Interviewer: The target is the epsilon subunit of F0F1 ATP synthase from Aeriscardovia sp., with this sequence: MAAKTFDVTVASREKPLWQGKASQVQVPALGGGLAFLPGHASSFVLLSKGDLKINGEKDLAFSIEGGFASFEKNQMVIAVDSGEEEELKPKKA

The starting binder is: MSLEERIRRRVAEMLKKRARRIKELADENPGDEVYIPFSVPVGFYDDSNPEIFNGVWVSKEEIKKSSDEDILFLILRKARKREEQ

Modelled complex:
């Protein structure tokens, strides 16, 4: 059985950062971290400074200065105040 | 070329949709302020203990003066300032 995914769009106020499919997105929500999975209920979330982590066909992360995320109809749109894609480094120790 | 435009449009649509919901809440609620919660569906409200739901109070005047995009970033700035304190 193929793993479920949902569409994810990430953009800053000035430029797109990434678009693709994910099986999980972890956001640095104000008040605490949240994870979004396929079929998650419609949600609108404000984001703090932190790491936005995306897992799916590939794993990636963005260092963001804040933003907001909207999940609706199995699609996620993330608008960040500013952000840079970063290379994920697995913990070696 | 069109990928960048699609991304911008999708983000703009989301921002506009959410800002309209916030303006509707301001029109529907009594008083001079409206509570905008984080981490819950837009429009959820619990005035018995607002500290249980992460969120910020925003004045209706600020909401009405702001463009759709500006409203969301105004709320974000208030929320970030609260969390930094």
């Amino acid at each position: 059985m193929a793993a479920k995914t949902f569409d994810v769009t990430v953009a800053s106020r000035e430029k797109p950062l990434w678009q693709g499919k994910a099986s999980q997105v972890q956001v640095p929500a104000l008040g605490g971290g949240l994870a979004f999975l396929p079929g998650h209920a419609s949600s609108f979330v404000l984001l703090s400074k932190g790491d936005l982590k995306i897992n799916g066909e590939k794993d990636l992360a963005f260092s963001i200065e804040g933003g907001f995320a909207s999940f609706e109809k199995n699609q996620m749109v993330i608008a960040v105040d500013s952000g840079e894609e970063e290379e994920l480094k697995p913990k070696k120790a | 070329m069109s990928l960048e435009e699609r991304i911008r449009r999708r983000v703009a649509e989301m921002l506009k949709k959410r800002a309209r919901r916030i303006k509707e809440l301001a029109d529907e609620n009594p008083g001079d302020e409206v509570y905008i919660p984080f981490s819950v569906p837009v429009g959820f409200y619990d005035d018995s203990n607002p500290e249980i739901f992460n969120g910020v109070w925003v004045s209706k005047e600020e909401i009405k003066k702001s463009s759709d995009e500006d409203i969301l970033f105004l709320i974000l700035r208030k929320a970030r300032k609260r969390e930094e304190q």

Designer: The structures and binding effects described here, however believable, are computed rather than measured.

Interviewer: The first trial combines E4A, R8K, F73M and E83R. What do the original residues touch, and what happens?

Designer: In the binder's first helix, Glu4 rests on target Pro16 and Arg8 hydrogen-bonds to the backbone of target Glu14. In its third helix, Phe73 meets target Arg13, Phe68 and Asp81, while Glu83 touches target Leu30 and bonds to the Gly31 backbone. The modelled interaction gets weaker, so the starting design remains the parent, the one edited next. The variant cannot be placed reliably, and no single edit can be blamed.

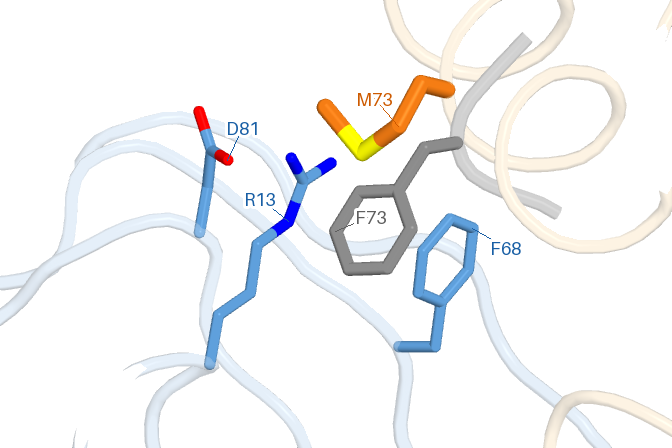
F73M beside target Arg13, Phe68 and Asp81, with the old side chain gray, the new one orange and target residues blue. Throughout, dashed lines are the polar contacts of just the one model drawn; a bond that most other predictions lack is treated as absent in the text.

Interviewer: What about L15E with K17L, both in the first helix?

Designer: Binder Leu15 grazes target Phe68 and Ala79, and Lys17 forms a salt bridge with target Glu72. The pair underperforms in silico, and its placement is uncertain. Putting a charge beside nonpolar residues could hurt, as could removing the salt bridge.

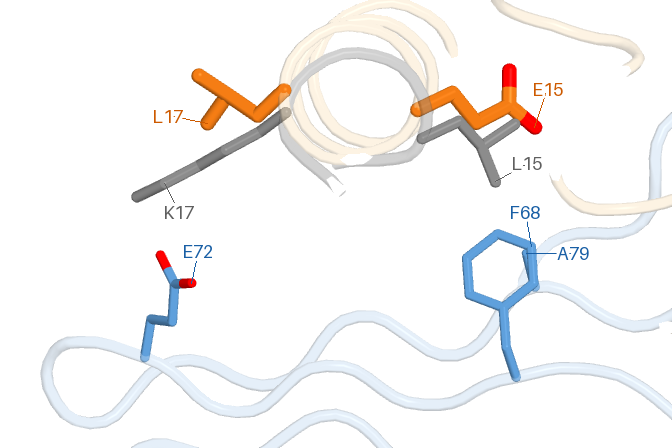
L15E and K17L with target Phe68, Glu72 and Ala79.

Interviewer: And R10F together with E69Q?

Designer: Arg10, in the first helix, lies against target Thr9 and Val77 and hydrogen-bonds to Gln75. Glu69, in a binder loop, pairs with target Arg13. The modelled interaction weakens, leaving no dependable arrangement to inspect. Phenylalanine cannot supply that hydrogen bond, nor glutamine that salt bridge, so either loss may contribute.

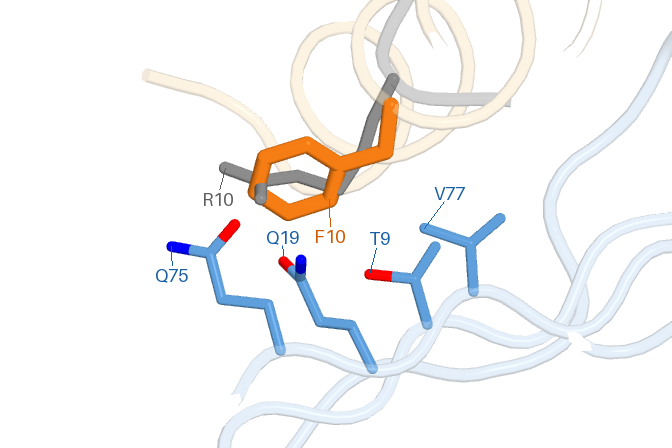
R10F with target Thr9, Gln19, Gln75 and Val77.

Interviewer: How does the combination of L3Y, E4L, E69F and L76D fare?

Designer: Binder Leu3, Glu4 and Glu69 contact target Gln19, Pro16 and Arg13 respectively. Leu76, in the third helix, covers target Gly66, Gly67 and Phe68. This variant underperforms the parent by a wide margin in silico, and its contacts cannot be trusted. Burying aspartate's charge at position 76 might be costly, but the other edits could share the blame.

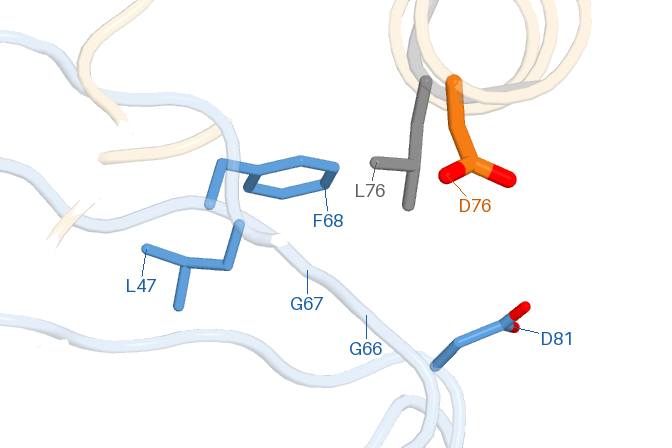
L76D, laid onto the parent's pose, with target Leu47, Gly66, Gly67, Phe68 and Asp81.

Interviewer: What does F38Y do alone?

Designer: Phe38, in a binder loop, sits against target Leu30 and Leu46. The modelled interaction is essentially unchanged, and the parent stays. Tyrosine keeps both contacts, suggesting there is room for its hydroxyl. Elsewhere, binder Met14 reaches target Phe44, while a contact with target Thr9 and hydrogen bonds to Ser70 and Gly31 disappear.

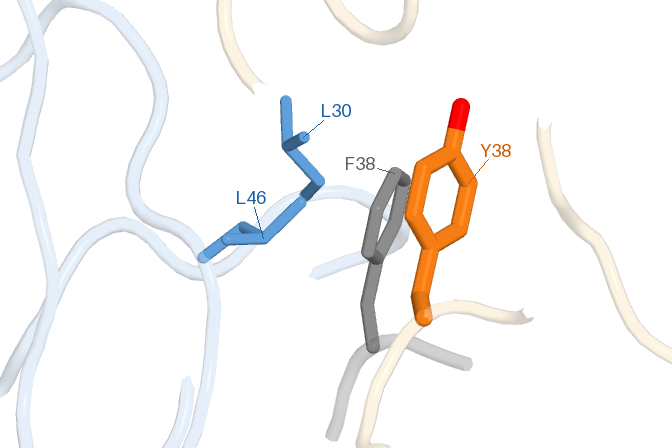
F38Y with target Leu30 and Leu46.

Interviewer: And R8L, in the first helix?

Designer: Binder Arg8 has that hydrogen bond to the target's Glu14 backbone. With leucine the modelled interaction gets stronger, and this becomes the parent. Leu8 lies along target Glu14, Lys15 and Pro16, and fitting against this stretch probably offers more than the flexible arginine's bond did. Binder Phe38 also trades its packing against target Leu46 for a hydrogen bond between their backbones.

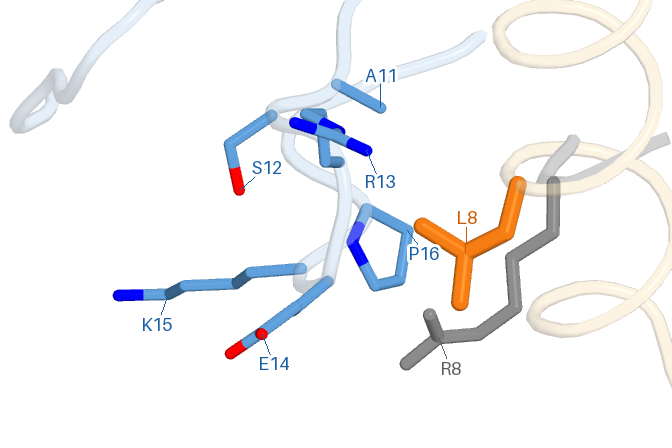
R8L beside the target stretch from Ala11 to Pro16.

Interviewer: What comes of E83Y?

Designer: Glu83, near the binder's end, touches target Leu30. The variant performs about like the parent in silico and is not kept. Tyr83 finds no lasting partner on the target, which suggests that this position contributes little.

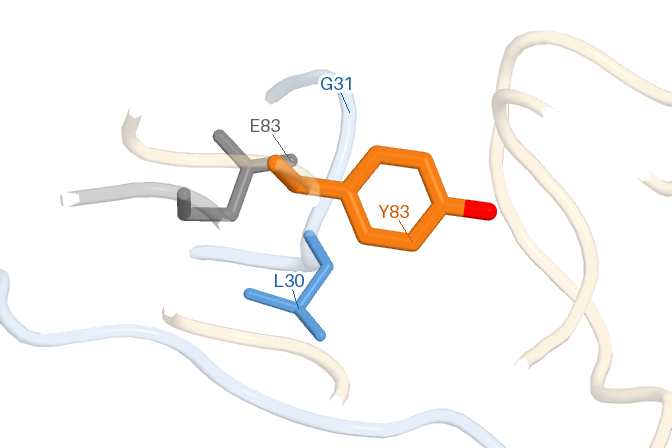
E83Y with target Leu30 and Gly31.

Interviewer: How about I7T with F38I?

Designer: Ile7, in the first helix, spans target Thr9, Pro16 and Gln19. Binder Phe38 touches target Leu30 and bonds to the Leu46 backbone. Together the edits weaken the modelled interaction and are dropped. Thr7 reaches only Pro16, while Ile38 touches both leucines but lacks the backbone bond. Either the reduced coverage or the missing bond could be responsible.

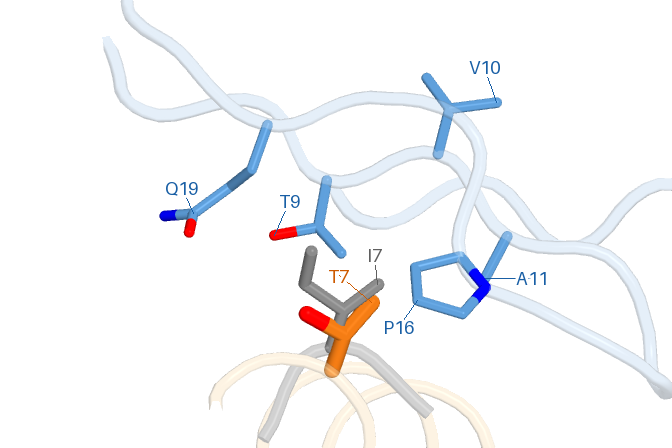
I7T with target Thr9, Val10, Ala11, Pro16 and Gln19.

Interviewer: What happens with L3Q and F73W?

Designer: In this parent, binder Leu3 only brushes target Gln19, and Phe73 leans on target Arg13 and Phe68. The variant outperforms in silico, so both edits carry forward. Gln3 stays just as peripheral. Trp73 lies against target Arg13 and Asp81, and binder Val42 gains contact with target Ser42 and Ser43. Tryptophan's broad, partly polar ring may suit those charged neighbours, though the trial does not separate the edits.

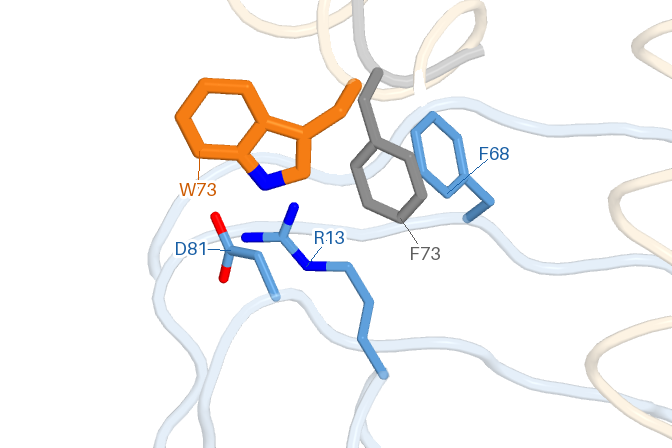
F73W with target Arg13, Phe68 and Asp81.

Interviewer: And R18I?

Designer: Arg18, in the binder's first helix, rests against target Phe44. The modelled interaction becomes far weaker, so arginine stays. Ile18 still touches Phe44, although binder Met14 no longer does. The contacts do not explain so large a drop.

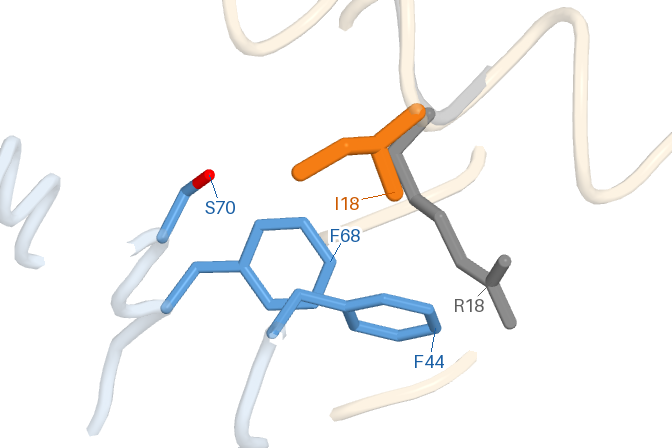
R18I with target Phe44, Phe68 and Ser70.

Interviewer: What about V40P, in the binder's second strand?

Designer: Val40 shares a backbone hydrogen bond with target Phe44. Proline underperforms in silico and is discarded. It has no stable target contact, and the neighbouring backbone bonds to target Leu46 and Ser42 vanish. Binder Ser39 bonds to Phe44 instead, and binder Arg18 gains a salt bridge with target Glu72. Proline lacks an amide hydrogen and restricts the backbone, so it probably disrupts the pairing between the two proteins' strands.

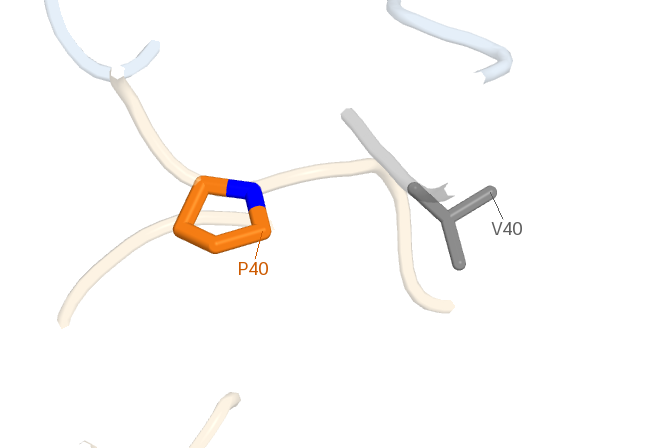
V40P, with the old binder laid onto the new pose and no target residue near enough to draw.

Interviewer: How does G43L fare, a little further along?

Designer: Gly43 sits in a binder loop with no consistent target contact. The modelled interaction gets weaker, and glycine is retained. Leu43 finds no partner either, while binder Val42 loses touch with target Ser43. The loop may need a backbone shape that glycine adopts more easily.

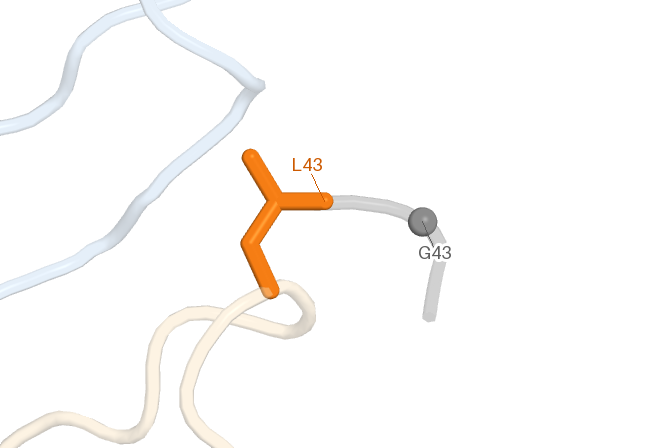
G43L, with the old binder laid onto the new pose and no target residue within drawing range.

Interviewer: What does L8Q do?

Designer: Binder Leu8 lies along target Glu14, Lys15 and Pro16. The modelled interaction holds about level, so the parent keeps leucine. Gln8 still touches Lys15 and Pro16 and adds hydrogen bonds to the target backbone at Ser12 and Arg13. Fit against this stretch seems to matter more than being nonpolar.

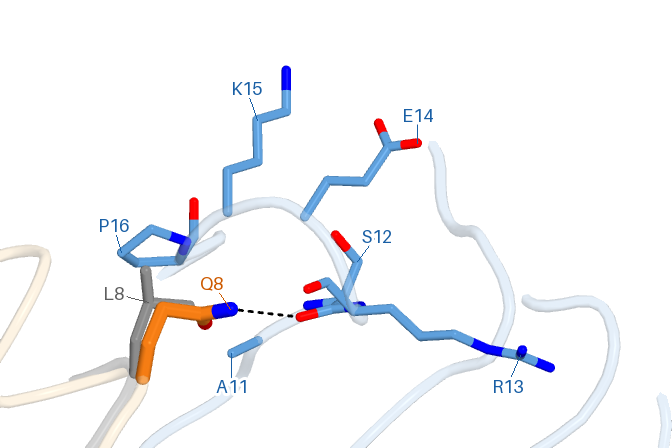
L8Q beside target residues Ala11 through Pro16.

Interviewer: And Q3N with L76Q?

Designer: Binder Gln3 skims target Gln19, and Leu76 covers target Gly66, Gly67 and Phe68. The pair underperforms in silico and is set aside. Asn3 remains marginal. Gln76 keeps Phe68 and bonds to the backbone of target Leu47, but leaves both glycines. Having no side chains, glycines allow close packing against the backbone, and the new bond may not repay that loss.

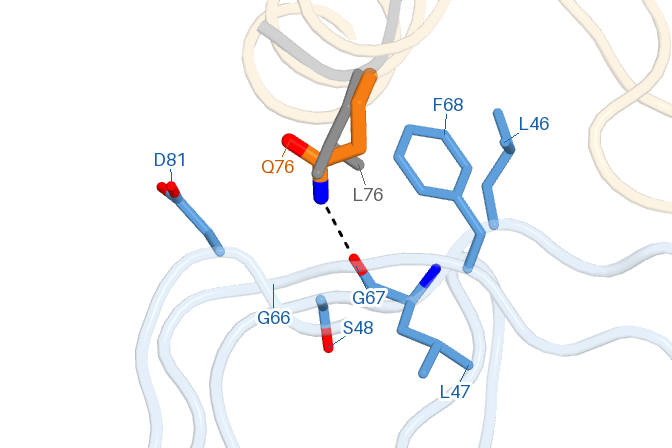
L76Q with target residues including Leu47, Gly66, Gly67 and Phe68.

Interviewer: What about L76S alone?

Designer: It replaces the same leucine over target Gly66, Gly67 and Phe68. The result is a weaker modelled interaction, and the parent stands. Of those three, Ser76 touches only Phe68. Binder Trp73 takes over from Leu15 at target Ala79, and binder Arg80 meets target Glu65. Serine is probably too small to cover the glycines.

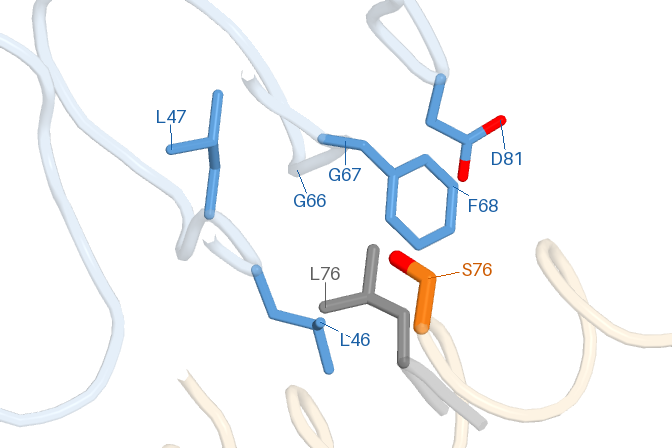
L76S with target Leu46, Leu47, Gly66, Gly67, Phe68 and Asp81.

Interviewer: How do L15T, F38Y, L76N and E83N fare together?

Designer: Binder Leu15 contacts target Phe68 and Ala79, and Leu76 covers target Gly66 through Phe68. Binder Phe38 and Glu83 both touch target Leu30, with Phe38 also bonded to the Leu46 backbone. The combination outperforms in silico and becomes the parent.

Thr15 keeps only Phe68, while Tyr38 and Asn83 preserve their predecessors' contacts. Asn76 sits against target Gly67 and hydrogen-bonds to the backbones of Leu47 and Gly67. Binder Met14 shifts from target Phe44 to Phe68, and Trp73 and Arg80 gain target Ala79 and Gly66 respectively. Asparagine's neutral amide may have just the reach to bond here while staying against Gly67, which glutamine and serine do not. Still, no edit can take the credit alone.

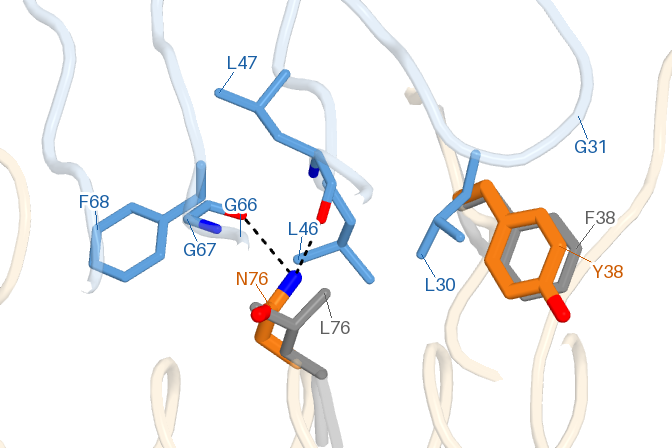
L76N and F38Y with target residues including Leu30, Leu46, Leu47 and Gly67.

Interviewer: And E4I?

Designer: Glu4, early in the binder's first helix, rests on target Pro16. Isoleucine weakens the modelled interaction, so glutamate stays. Ile4 touches the same proline, and the contacts leave the difference unexplained.

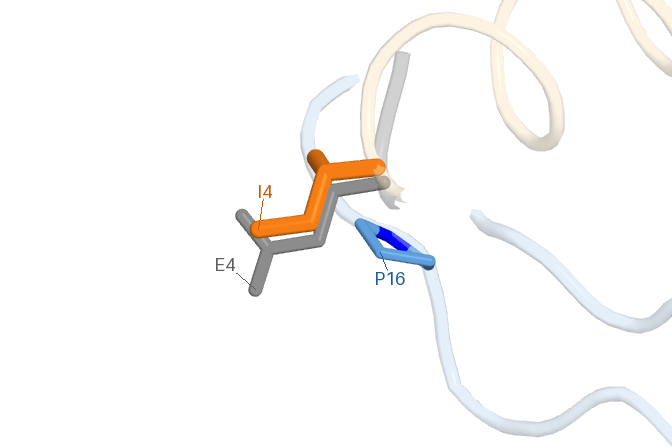
E4I with target Pro16.

Interviewer: Which design is best overall?

Designer: The one carrying L3Q, R8L, L15T, F38Y, F73W, L76N and E83N. It far outperforms the start in silico, and its interface is predicted with confidence. Its sequence is: MSQEERILRRVAEMTKKRARRIKELADENPGDEVYIPYSVPVGFYDDSNPEIFNGVWVSKEEIKKSSDEDILWLINRKARKRNEQ

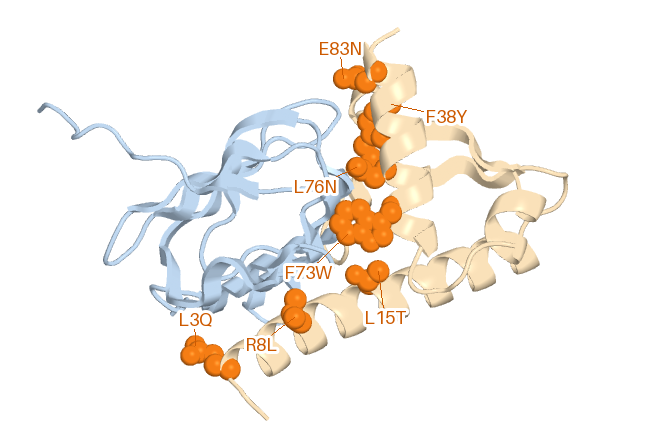
The whole final complex, with the target pale blue, the binder pale orange and side chains that differ from the start as orange spheres.

Interviewer: What does this target want from a binder?

Designer: The predictions favor a first helix that lays nonpolar side chains across the target's strands: Ile7 over target Thr9, Pro16 and Gln19, and Val11 and Met14 around target Val77. Position 8 takes leucine or glutamine against target Lys15 and Pro16. Keep binder Glu4 and especially Arg18, since isoleucine underperforms at both. Binder Arg10 and the Lys17 salt bridge to target Glu72 also look useful, though the evidence for them, as for Ile7, comes from combined edits.

They also favor backbone pairing of binder positions 38, 40 and 42 with target Leu46, Phe44 and Ser42. Phenylalanine or tyrosine suits position 38. Avoid proline at 40, and keep glycine at 43.

In the third helix, the favored combination has tryptophan at 73 against target Arg13 and Asp81, asparagine at 76 bonding to the target backbone, and Arg80 pairing with target Asp81. Position 83 appears tolerant, whereas designs with aspartate, glutamine or serine at 76 all underperform in silico. There, the predictions favor an uncharged side chain that stays close against target Gly67.